Researcher: The target is the RNA-binding protein KhpA from Bacilli, possibly a single domain of it: MTSTEIDTLIRLIVQPIVIHPESIDIQVEKTQNFEQYTLNVHSDDVGRVIGRNGHVAAAIRTIVHSTINDKSRKVRLLINDHRNHETPAQ

The starting antibody Fv, numbered sequentially along its heavy (H:) and light (L:) chains, is: VH: QVQLVQSGAEVRKPGASVKVSCKASGDTITYHRMSWVRQAPGQGLEWMGSIIPGEGPIAYAQKFQGRVTITADESTSTAYMELSSLRSEDTAIYYCARSGRFRNSMGSWGKGTLVTVSS VL: DIQMTQSPSTLSASIGDRVTITCRASEGIMKELAWYQQKPGKAPKLLIYKASSLQSGAPSRFSGSGSGTDFTLTISSLQPDDFATYYCQQTIEVPRTFGGGTKLEIK

Structure prediction before any mutation:
């Protein structure tokens, strides 16, 4: 999948989960080691996107990673937690 | 609203080093990308490098690799840029800028520090 | 490195004109592009991020568009305060390169 297709996929998964879909923002950064997608959502939606014990976030990451067929390509999804500093899981 | 206060103008001879400081007030620099951009007289903007304090990723433009060192002190909310082996073409205004958390665009800028390199 | 090519380098326009400035990336950057305004003797000021999102405090007459390699900054009705130099910047990868600038002058 292209970087644009990955951005679109993340948005399609997250839109029905959140109360504020217009606040969905994805920052894309390409480094030597990986493509990083940082998901920002409205502060009222952060808990919903992470889910209980992080289960929703883990599910989103699993779906995104399952679309990457090129093993030289490393994709990382970070979910920005405005409420407190949370280290993103891979 | 964050304010970025930069150190004062510097004059150096070729071959010397300079270290410019950038102190944030009103908000933290921790987990915000702090970037350094320079502008030679009458010229455009040139990205030099950045640091994300608290995470530690430091990035440099290849043109400056080996001559520039970017650091930060979270306890004083201050970023630093040191440029060594100065040449006359390093004469420029050096800006620091802070991005929003997990943003790469530069929403807050210091007023700049003039560094003059002359014999 | 991703090269950012701005055009025109200088633009003369009158108050009230619709002004368009372009920025082209040497490779695809999705929507990871910012626009800055700089007046003489002052630091740059962020106007637009993510190609089309207006920065808080920026006048609504500024808008951005584009995706991939071709981007535009538009001023719908030029005001006296808008005479400045404008820079684009790609924000997708290191080094986060700027375009060469577009100086907007009064006609």
């Amino acid at each position: 999948m292209t970087s644009t297709e990955i951005d679109t996929l993340i948005r399609l998964i997250v839109q029905p989960i959140v109360i504020h879909p217009e606040s969905i923002d994805i920052q894309v950064e390409k480094t030597q080691n990986f493509e990083q997608y940082t998901l920002n959502v409205h502060s009222d939606d952060v808990g919903r996107v992470i889910g209980r014990n992080g289960h929703v976030a883990a599910a989103i990451r699993t779906i995104v990673h399952s679309t990457i067929n090129d093993k030289s390509r490393k994709v990382r999804l970070l979910i920005n937690d405005h409420r407190n500093h949370e280290t993103p899981a891979q | 609203q964050v304010q970025l206060v930069q150190s004062g103008a510097e004059v150096r001879k070729p071959g010397a080093s300079v270290k410019v400081s950038c102190k944030a007030s009103g908000d933290t620099i921790t987990y915000h990308r702090m970037s350094w951009v320079r502008q030679a007289p009458g010229q455009g903007l040139e990205w030099m490098g950045s640091i994300i304090p608290g995470e530690g990723p430091i990035a440099y433009a290849q043109k400056f690799q080996g001559r520039v060192t970017i650091t930060a002190d979270e306890s004083t909310s201050t970023a630093y840029m040191e440029l060594s082996s100065l040449r006359s073409e390093d004469t420029a205004i050096y800006y620091c800028a802070r991005s929003g958390r997990f943003r790469n665009s530069m929403g807050s800028w210091g007023k700049g520090t003039l560094v003059t390199v002359s014999s | 490195d991703i090269q950012m090519t701005q055009s025109p380098s200088t633009l003369s326009a009158s108050i009230g004109d619709r002004v368009t400035i372009t920025c082209r990336a040497s490779e695809g950057i999705m929507k990871e592009l910012a626009w800055y305004q700089q007046k003489p003797g002052k630091a740059p000021k962020l106007l637009i991020y993510k190609a089309s999102s207006l920065q808080s405090g920026a006048p609504s007459r500024f808008s951005g568009s584009g995706s991939g390699t071709d981007f535009t900054l538009t001023i719908s009705s030029l005001q006296p305060d808008d005479f400045a130099t404008y820079y684009c910047q790609q924000t997708i990868e290191v080094p986060r390169t700027f375009g060469g600038g577009t100086k907007l002058e009064i006609k």

Modeller: Every structure and binding change here is computed, not measured.

Researcher: The first trial puts isoleucine in place of H:Arg101 and aspartate in place of L:Lys50. Gain, loss or neutral?

Modeller: A predicted loss. H:Arg101 rests against the target's His85, and L:Lys50 hydrogen-bonds to the backbone of its Ile26. The variant has no reliable pose, and either replacement could be responsible.

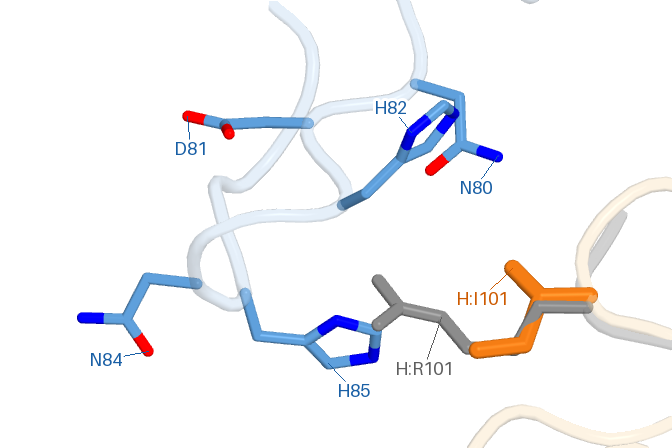
Isoleucine in place of H:Arg101, overlaid on the earlier pose near Asn80 and His85, with the old side chain gray, the new orange and target residues blue. Here and below, any dashes link polar atoms that lie close in one sampled model; the description keeps to bonds found in a majority of the models.

Researcher: Would the starting design bind better or worse with arginine in place of L:Lys50?

Modeller: Better, the prediction says. Lysine bonds to the Ile26 backbone but sits near the like-charged Arg11. Arginine packs against Asp25 and Gln27 and forms a salt bridge with Asp25, probably thanks to its longer reach. This becomes the incumbent.

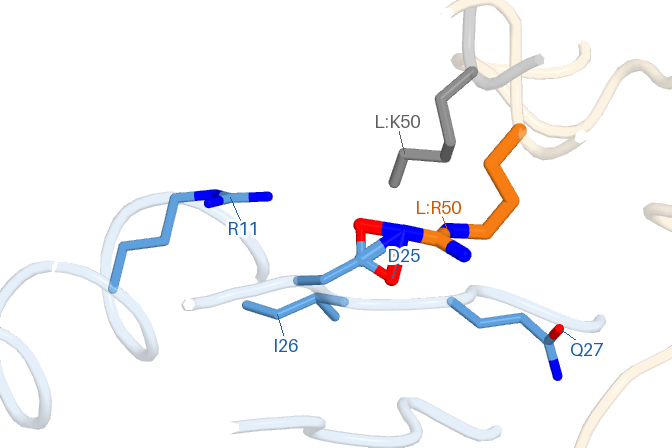
Arginine in place of L:Lys50, with the target's Arg11, Asp25, Ile26 and Gln27.

Researcher: Do tyrosine in place of H:Ile52 and phenylalanine in place of H:Glu55 improve recognition?

Modeller: Yes, predicted recognition improves. Neither old residue has a lasting contact, nor does the tyrosine, but H:Phe55 lies against the target's Gln36 and Leu78, where a ring can cover nonpolar surface. H:Arg101 also gains hydrogen bonds to Asn80 and the Asp81 backbone, while H:Asn104 loses one to Glu29. The credit cannot be divided, and both replacements join the incumbent.

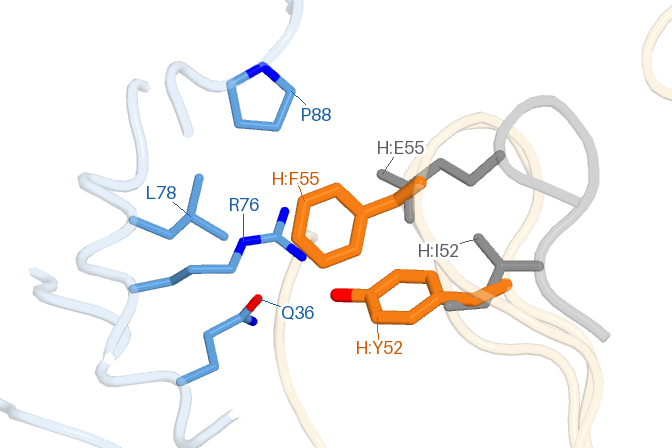
Tyrosine in place of H:Ile52 and phenylalanine in place of H:Glu55, with the target's Gln36, Arg76, Leu78 and Pro88.

Researcher: With leucine in place of H:Phe55 and phenylalanine in place of L:Arg50, how well does it bind?

Modeller: Probably far less well, with no dependable pose predicted. Leucine offers Gln36 and Leu78 a smaller surface, and phenylalanine cannot reproduce arginine's bonds to Asp25 and Ile26. Either could matter.

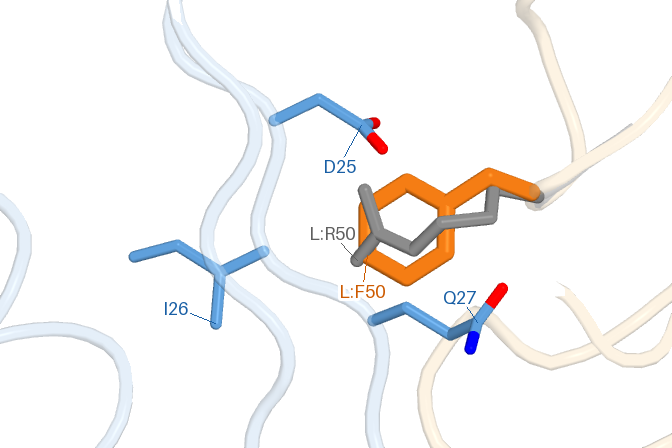
Phenylalanine in place of L:Arg50, overlaid on the earlier pose beside the target's Asp25, Ile26 and Gln27.

Researcher: How would you label glycine in place of L:Met30 with alanine in place of L:Glu32?

Modeller: A large predicted loss. The methionine covers the target's Ser3, Thr4 and Val28, while the glutamate touches Gln27 and Val28 and hydrogen-bonds to the Val28 backbone. Trimming both presumably leaves that patch unsupported, and no convincing pose emerges.

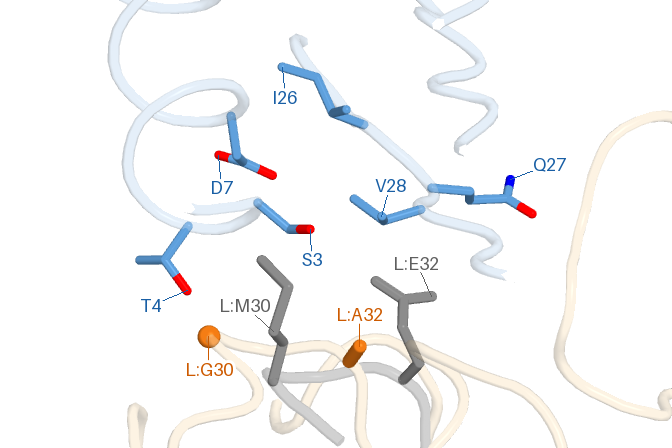
Glycine in place of L:Met30 and alanine in place of L:Glu32, near the target's Ser3, Thr4, Gln27 and Val28.

Researcher: Is binding better or worse with tyrosine in place of H:Phe55 and glutamine in place of H:Phe102?

Modeller: Worse, as modelled. Glutamine preserves the backbone hydrogen bond to Gln27 and the packing against Leu78 and Asn80. Tyrosine loses phenylalanine's hold on Gln36 and Leu78, perhaps because its hydroxyl fits poorly. That points toward H:55 without isolating it.

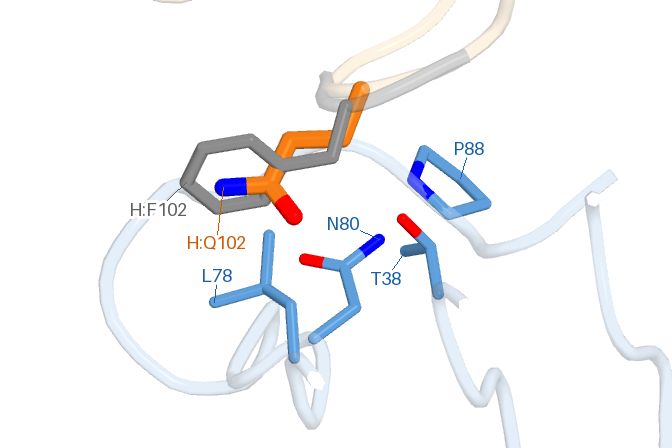
Glutamine in place of H:Phe102, with the target's Thr38, Leu78, Asn80 and Pro88.

Researcher: Is the target better recognized with leucine in place of H:Tyr31 and glutamine in place of L:Ile92?

Modeller: No, predicted recognition worsens sharply, and the pose becomes uncertain. H:Tyr31 only grazes Glu86 and Pro88. L:Ile92 packs against Lys30 and pairs with it backbone to backbone. Glutamine could keep that bond, but may suit the lysine's hydrocarbon stem less well. Both replacements remain suspects.

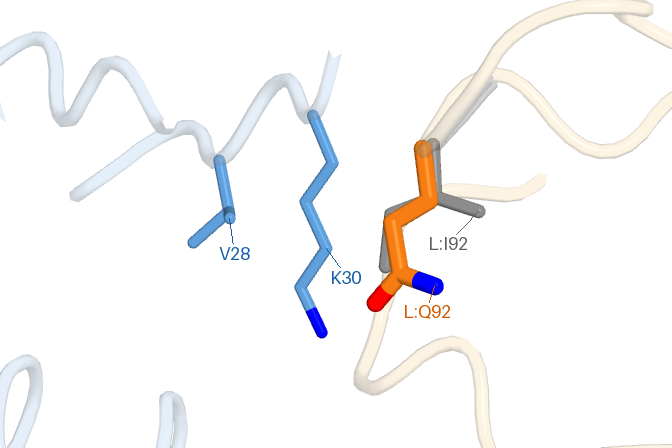
Glutamine in place of L:Ile92, with the target's Val28 and Lys30.

Researcher: How does it fare with tryptophan in place of H:Arg33 and aspartate in place of H:Arg101?

Modeller: Probably much worse, since no credible pose is predicted. H:Arg33 forms a salt bridge with Glu29, which tryptophan cannot. H:Arg101 hydrogen-bonds to Asn80, His85 and the backbones of Asp81 and Glu86, where a short, negative side chain seems a poor substitute.

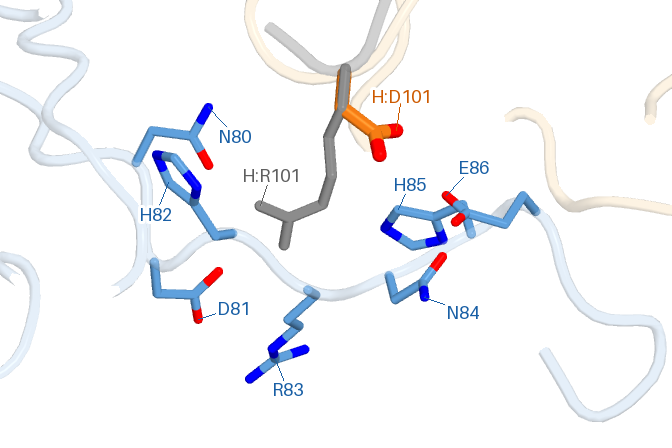
Aspartate in place of H:Arg101, beside the target's loop from Asn80 to Glu86.

Researcher: Is threonine in place of H:Tyr31, by itself, a gain, a loss or neutral?

Modeller: A computed loss. Tyrosine's faint contact with Glu86 and Pro88 explains little. However, H:Phe55 also leaves Gln36 and Leu78, and H:Arg101 loses its backbone bond to Asn80. Despite new packing on Thr38 and Val28, this suggests the tyrosine helps position neighbouring loops.

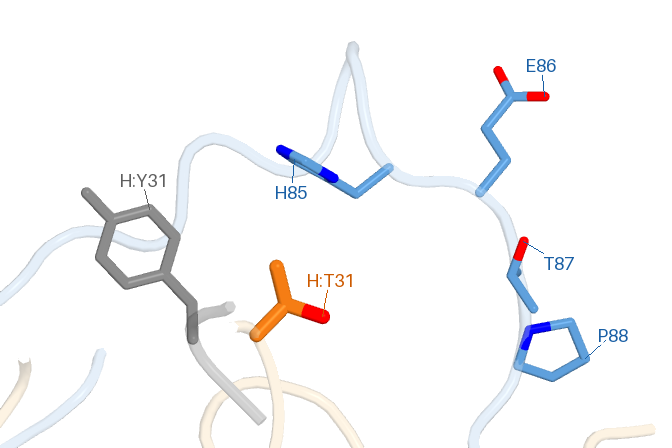
Threonine in place of H:Tyr31, with the target's His85, Glu86, Thr87 and Pro88.

Researcher: Would the incumbent bind better or worse with lysine back in place of L:Arg50?

Modeller: Far worse, by prediction, with no settled pose. The charge is unchanged, so arginine's reach and flat guanidinium group probably matter for bridging to Asp25 while lying along Ile26 and Gln27.

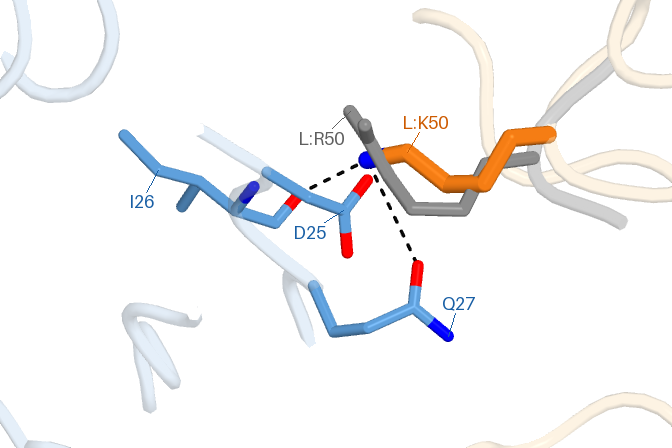
Lysine in place of L:Arg50, with the target's Asp25, Ile26 and Gln27.

Researcher: Does threonine in place of L:Arg96 improve recognition?

Modeller: No, modelled recognition falls steeply, leaving no trustworthy pose. The arginine packs against the target's Glu29 and forms a salt bridge with it. Threonine is short and neutral, and H:Arg33 alone apparently cannot compensate.

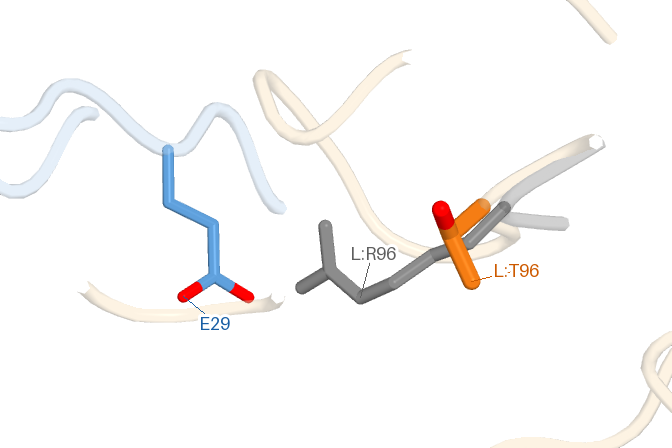
Threonine in place of L:Arg96, overlaid on the earlier pose near the target's Glu29.

Researcher: How well does it bind with serine in place of L:Arg50 and glutamate in place of L:Ile92?

Modeller: Probably far less well, as the prediction finds no firm pose. Serine cannot make the Asp25 salt bridge. Glutamate might attract Lys30, but gives up isoleucine's nonpolar packing there. Its own effect is unclear, since L:Arg50 goes too.

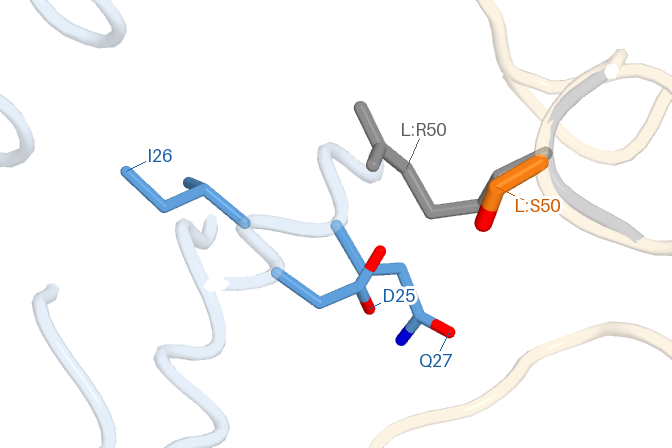
Serine in place of L:Arg50, overlaid on the earlier pose beside the target's Asp25, Ile26 and Gln27.

Researcher: What label goes to histidine in place of H:Phe102 with tyrosine in place of L:Pro95?

Modeller: A large predicted gain. Histidine keeps the backbone bond to Gln27 and the packing against Leu78 and Asn80, while L:95 has no stable contact before or after. The new contacts lie elsewhere: H:Gly100 pairs with the Gln90 backbone, H:Arg103 packs against Gln90, and H:Asn104 hydrogen-bonds to Gln27. Either replacement might subtly reposition the loops. Both enter the incumbent.

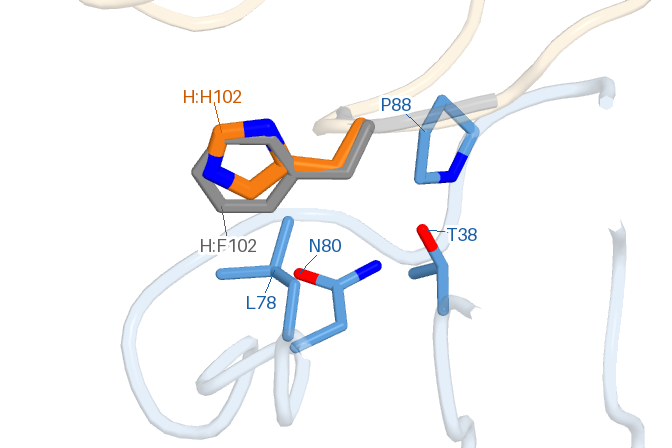
Histidine in place of H:Phe102, with the target's Thr38, Leu78, Asn80 and Pro88.

Researcher: Better or worse with asparagine in place of H:Arg33 and leucine in place of H:Arg103?

Modeller: Much worse, according to the prediction, and without a clear pose. H:Arg33 pairs with Glu29, while H:Arg103 pairs with Asp25, touches Asn40 and hydrogen-bonds to Gln90. Neutral replacements forfeit both salt bridges, a likely cause.

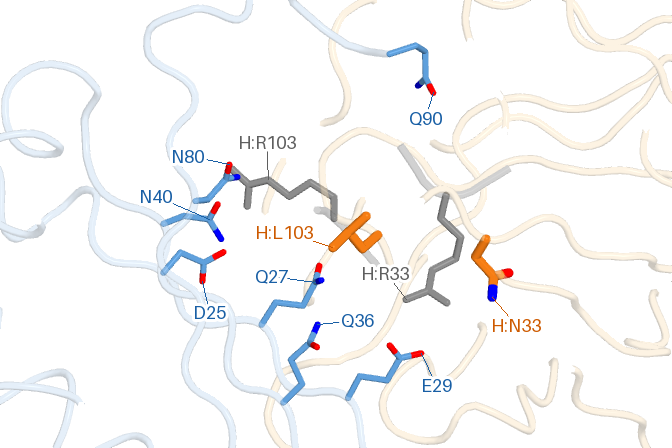
Asparagine in place of H:Arg33 and leucine in place of H:Arg103, near the target's Asp25, Glu29, Asn40 and Gln90.

Researcher: Does recognition improve with tyrosine in place of H:Arg103 and glycine in place of L:Arg50?

Modeller: No, it is predicted to worsen greatly. Both arginines form salt bridges with Asp25, whereas tyrosine merely brushes Gln27 and glycine holds nothing. Contacts with Gln36, Asn80 and Gln90 also drop away, suggesting that the Asp25 anchor supports the wider interface.

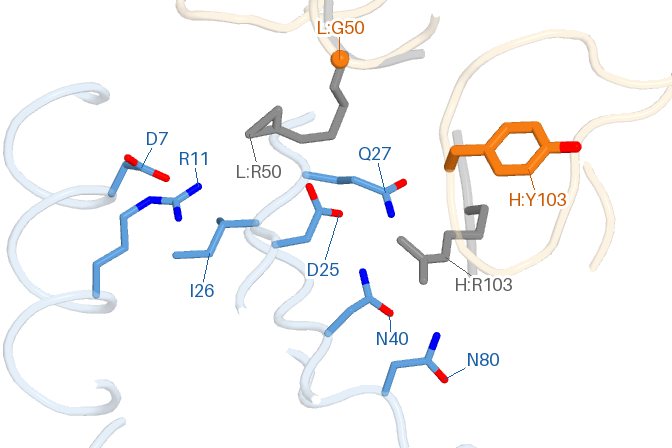
Tyrosine in place of H:Arg103 and glycine in place of L:Arg50, near the target's Asp25, Ile26, Gln27 and Asn40.

Researcher: And how well does it bind with aspartate in place of H:Gly107 and lysine in place of L:Arg50?

Modeller: Probably less well, the model indicates. Lysine keeps the Ile26 backbone bond and still sits near Arg11, but misses Asp25. Aspartate loses glycine's slight touch on Gln90, and H:Gly100 and H:Arg103 lose contacts there too. The missing salt bridge fits the earlier lysine results, though aspartate may contribute.

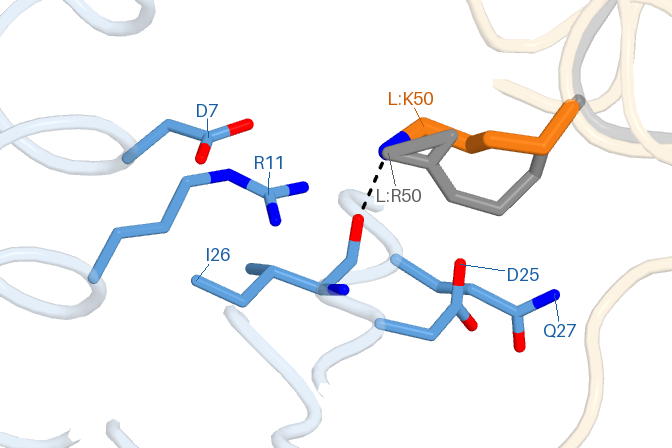
Lysine in place of L:Arg50, with the target's Arg11, Asp25, Ile26 and Gln27.

Researcher: Which design comes out best overall?

Modeller: The incumbent carrying H:Tyr52, H:Phe55, H:His102, L:Arg50 and L:Tyr95. It is predicted to bind far better than the start, with a confidently modelled interface.

Its sequence is: VH: QVQLVQSGAEVRKPGASVKVSCKASGDTITYHRMSWVRQAPGQGLEWMGSIYPGFGPIAYAQKFQGRVTITADESTSTAYMELSSLRSEDTAIYYCARSGRHRNSMGSWGKGTLVTVSS VL: DIQMTQSPSTLSASIGDRVTITCRASEGIMKELAWYQQKPGKAPKLLIYRASSLQSGAPSRFSGSGSGTDFTLTISSLQPDDFATYYCQQTIEVYRTFGGGTKLEIK

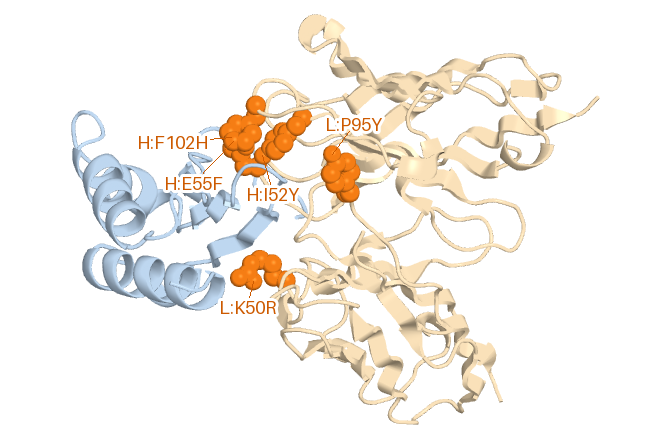
The final complex, with the target pale blue, the binder pale orange and side chains that differ from the start as orange spheres.

Researcher: What does this target want from a binder?

Modeller: The predictions favor arginines facing its acidic strand residues: L:50 and H:103 at Asp25, and H:33 and L:96 at Glu29. Single replacements support this for L:50 and L:96, while the others rest on contacts and paired changes.

Around those anchors, they favor phenylalanine at H:55 over Gln36 and Leu78, methionine at L:30 and glutamate at L:32 by Val28, and isoleucine at L:92 against Lys30. H:Arg101 supplies hydrogen bonds to Asn80 and Asp81, and H:His102, paired with L:Tyr95, accompanies extra contacts with Gln27 and Gln90.

They argue against neutralizing the anchoring arginines, using lysine at L:50, or shrinking a residue such as H:Tyr31 just because it makes little direct contact.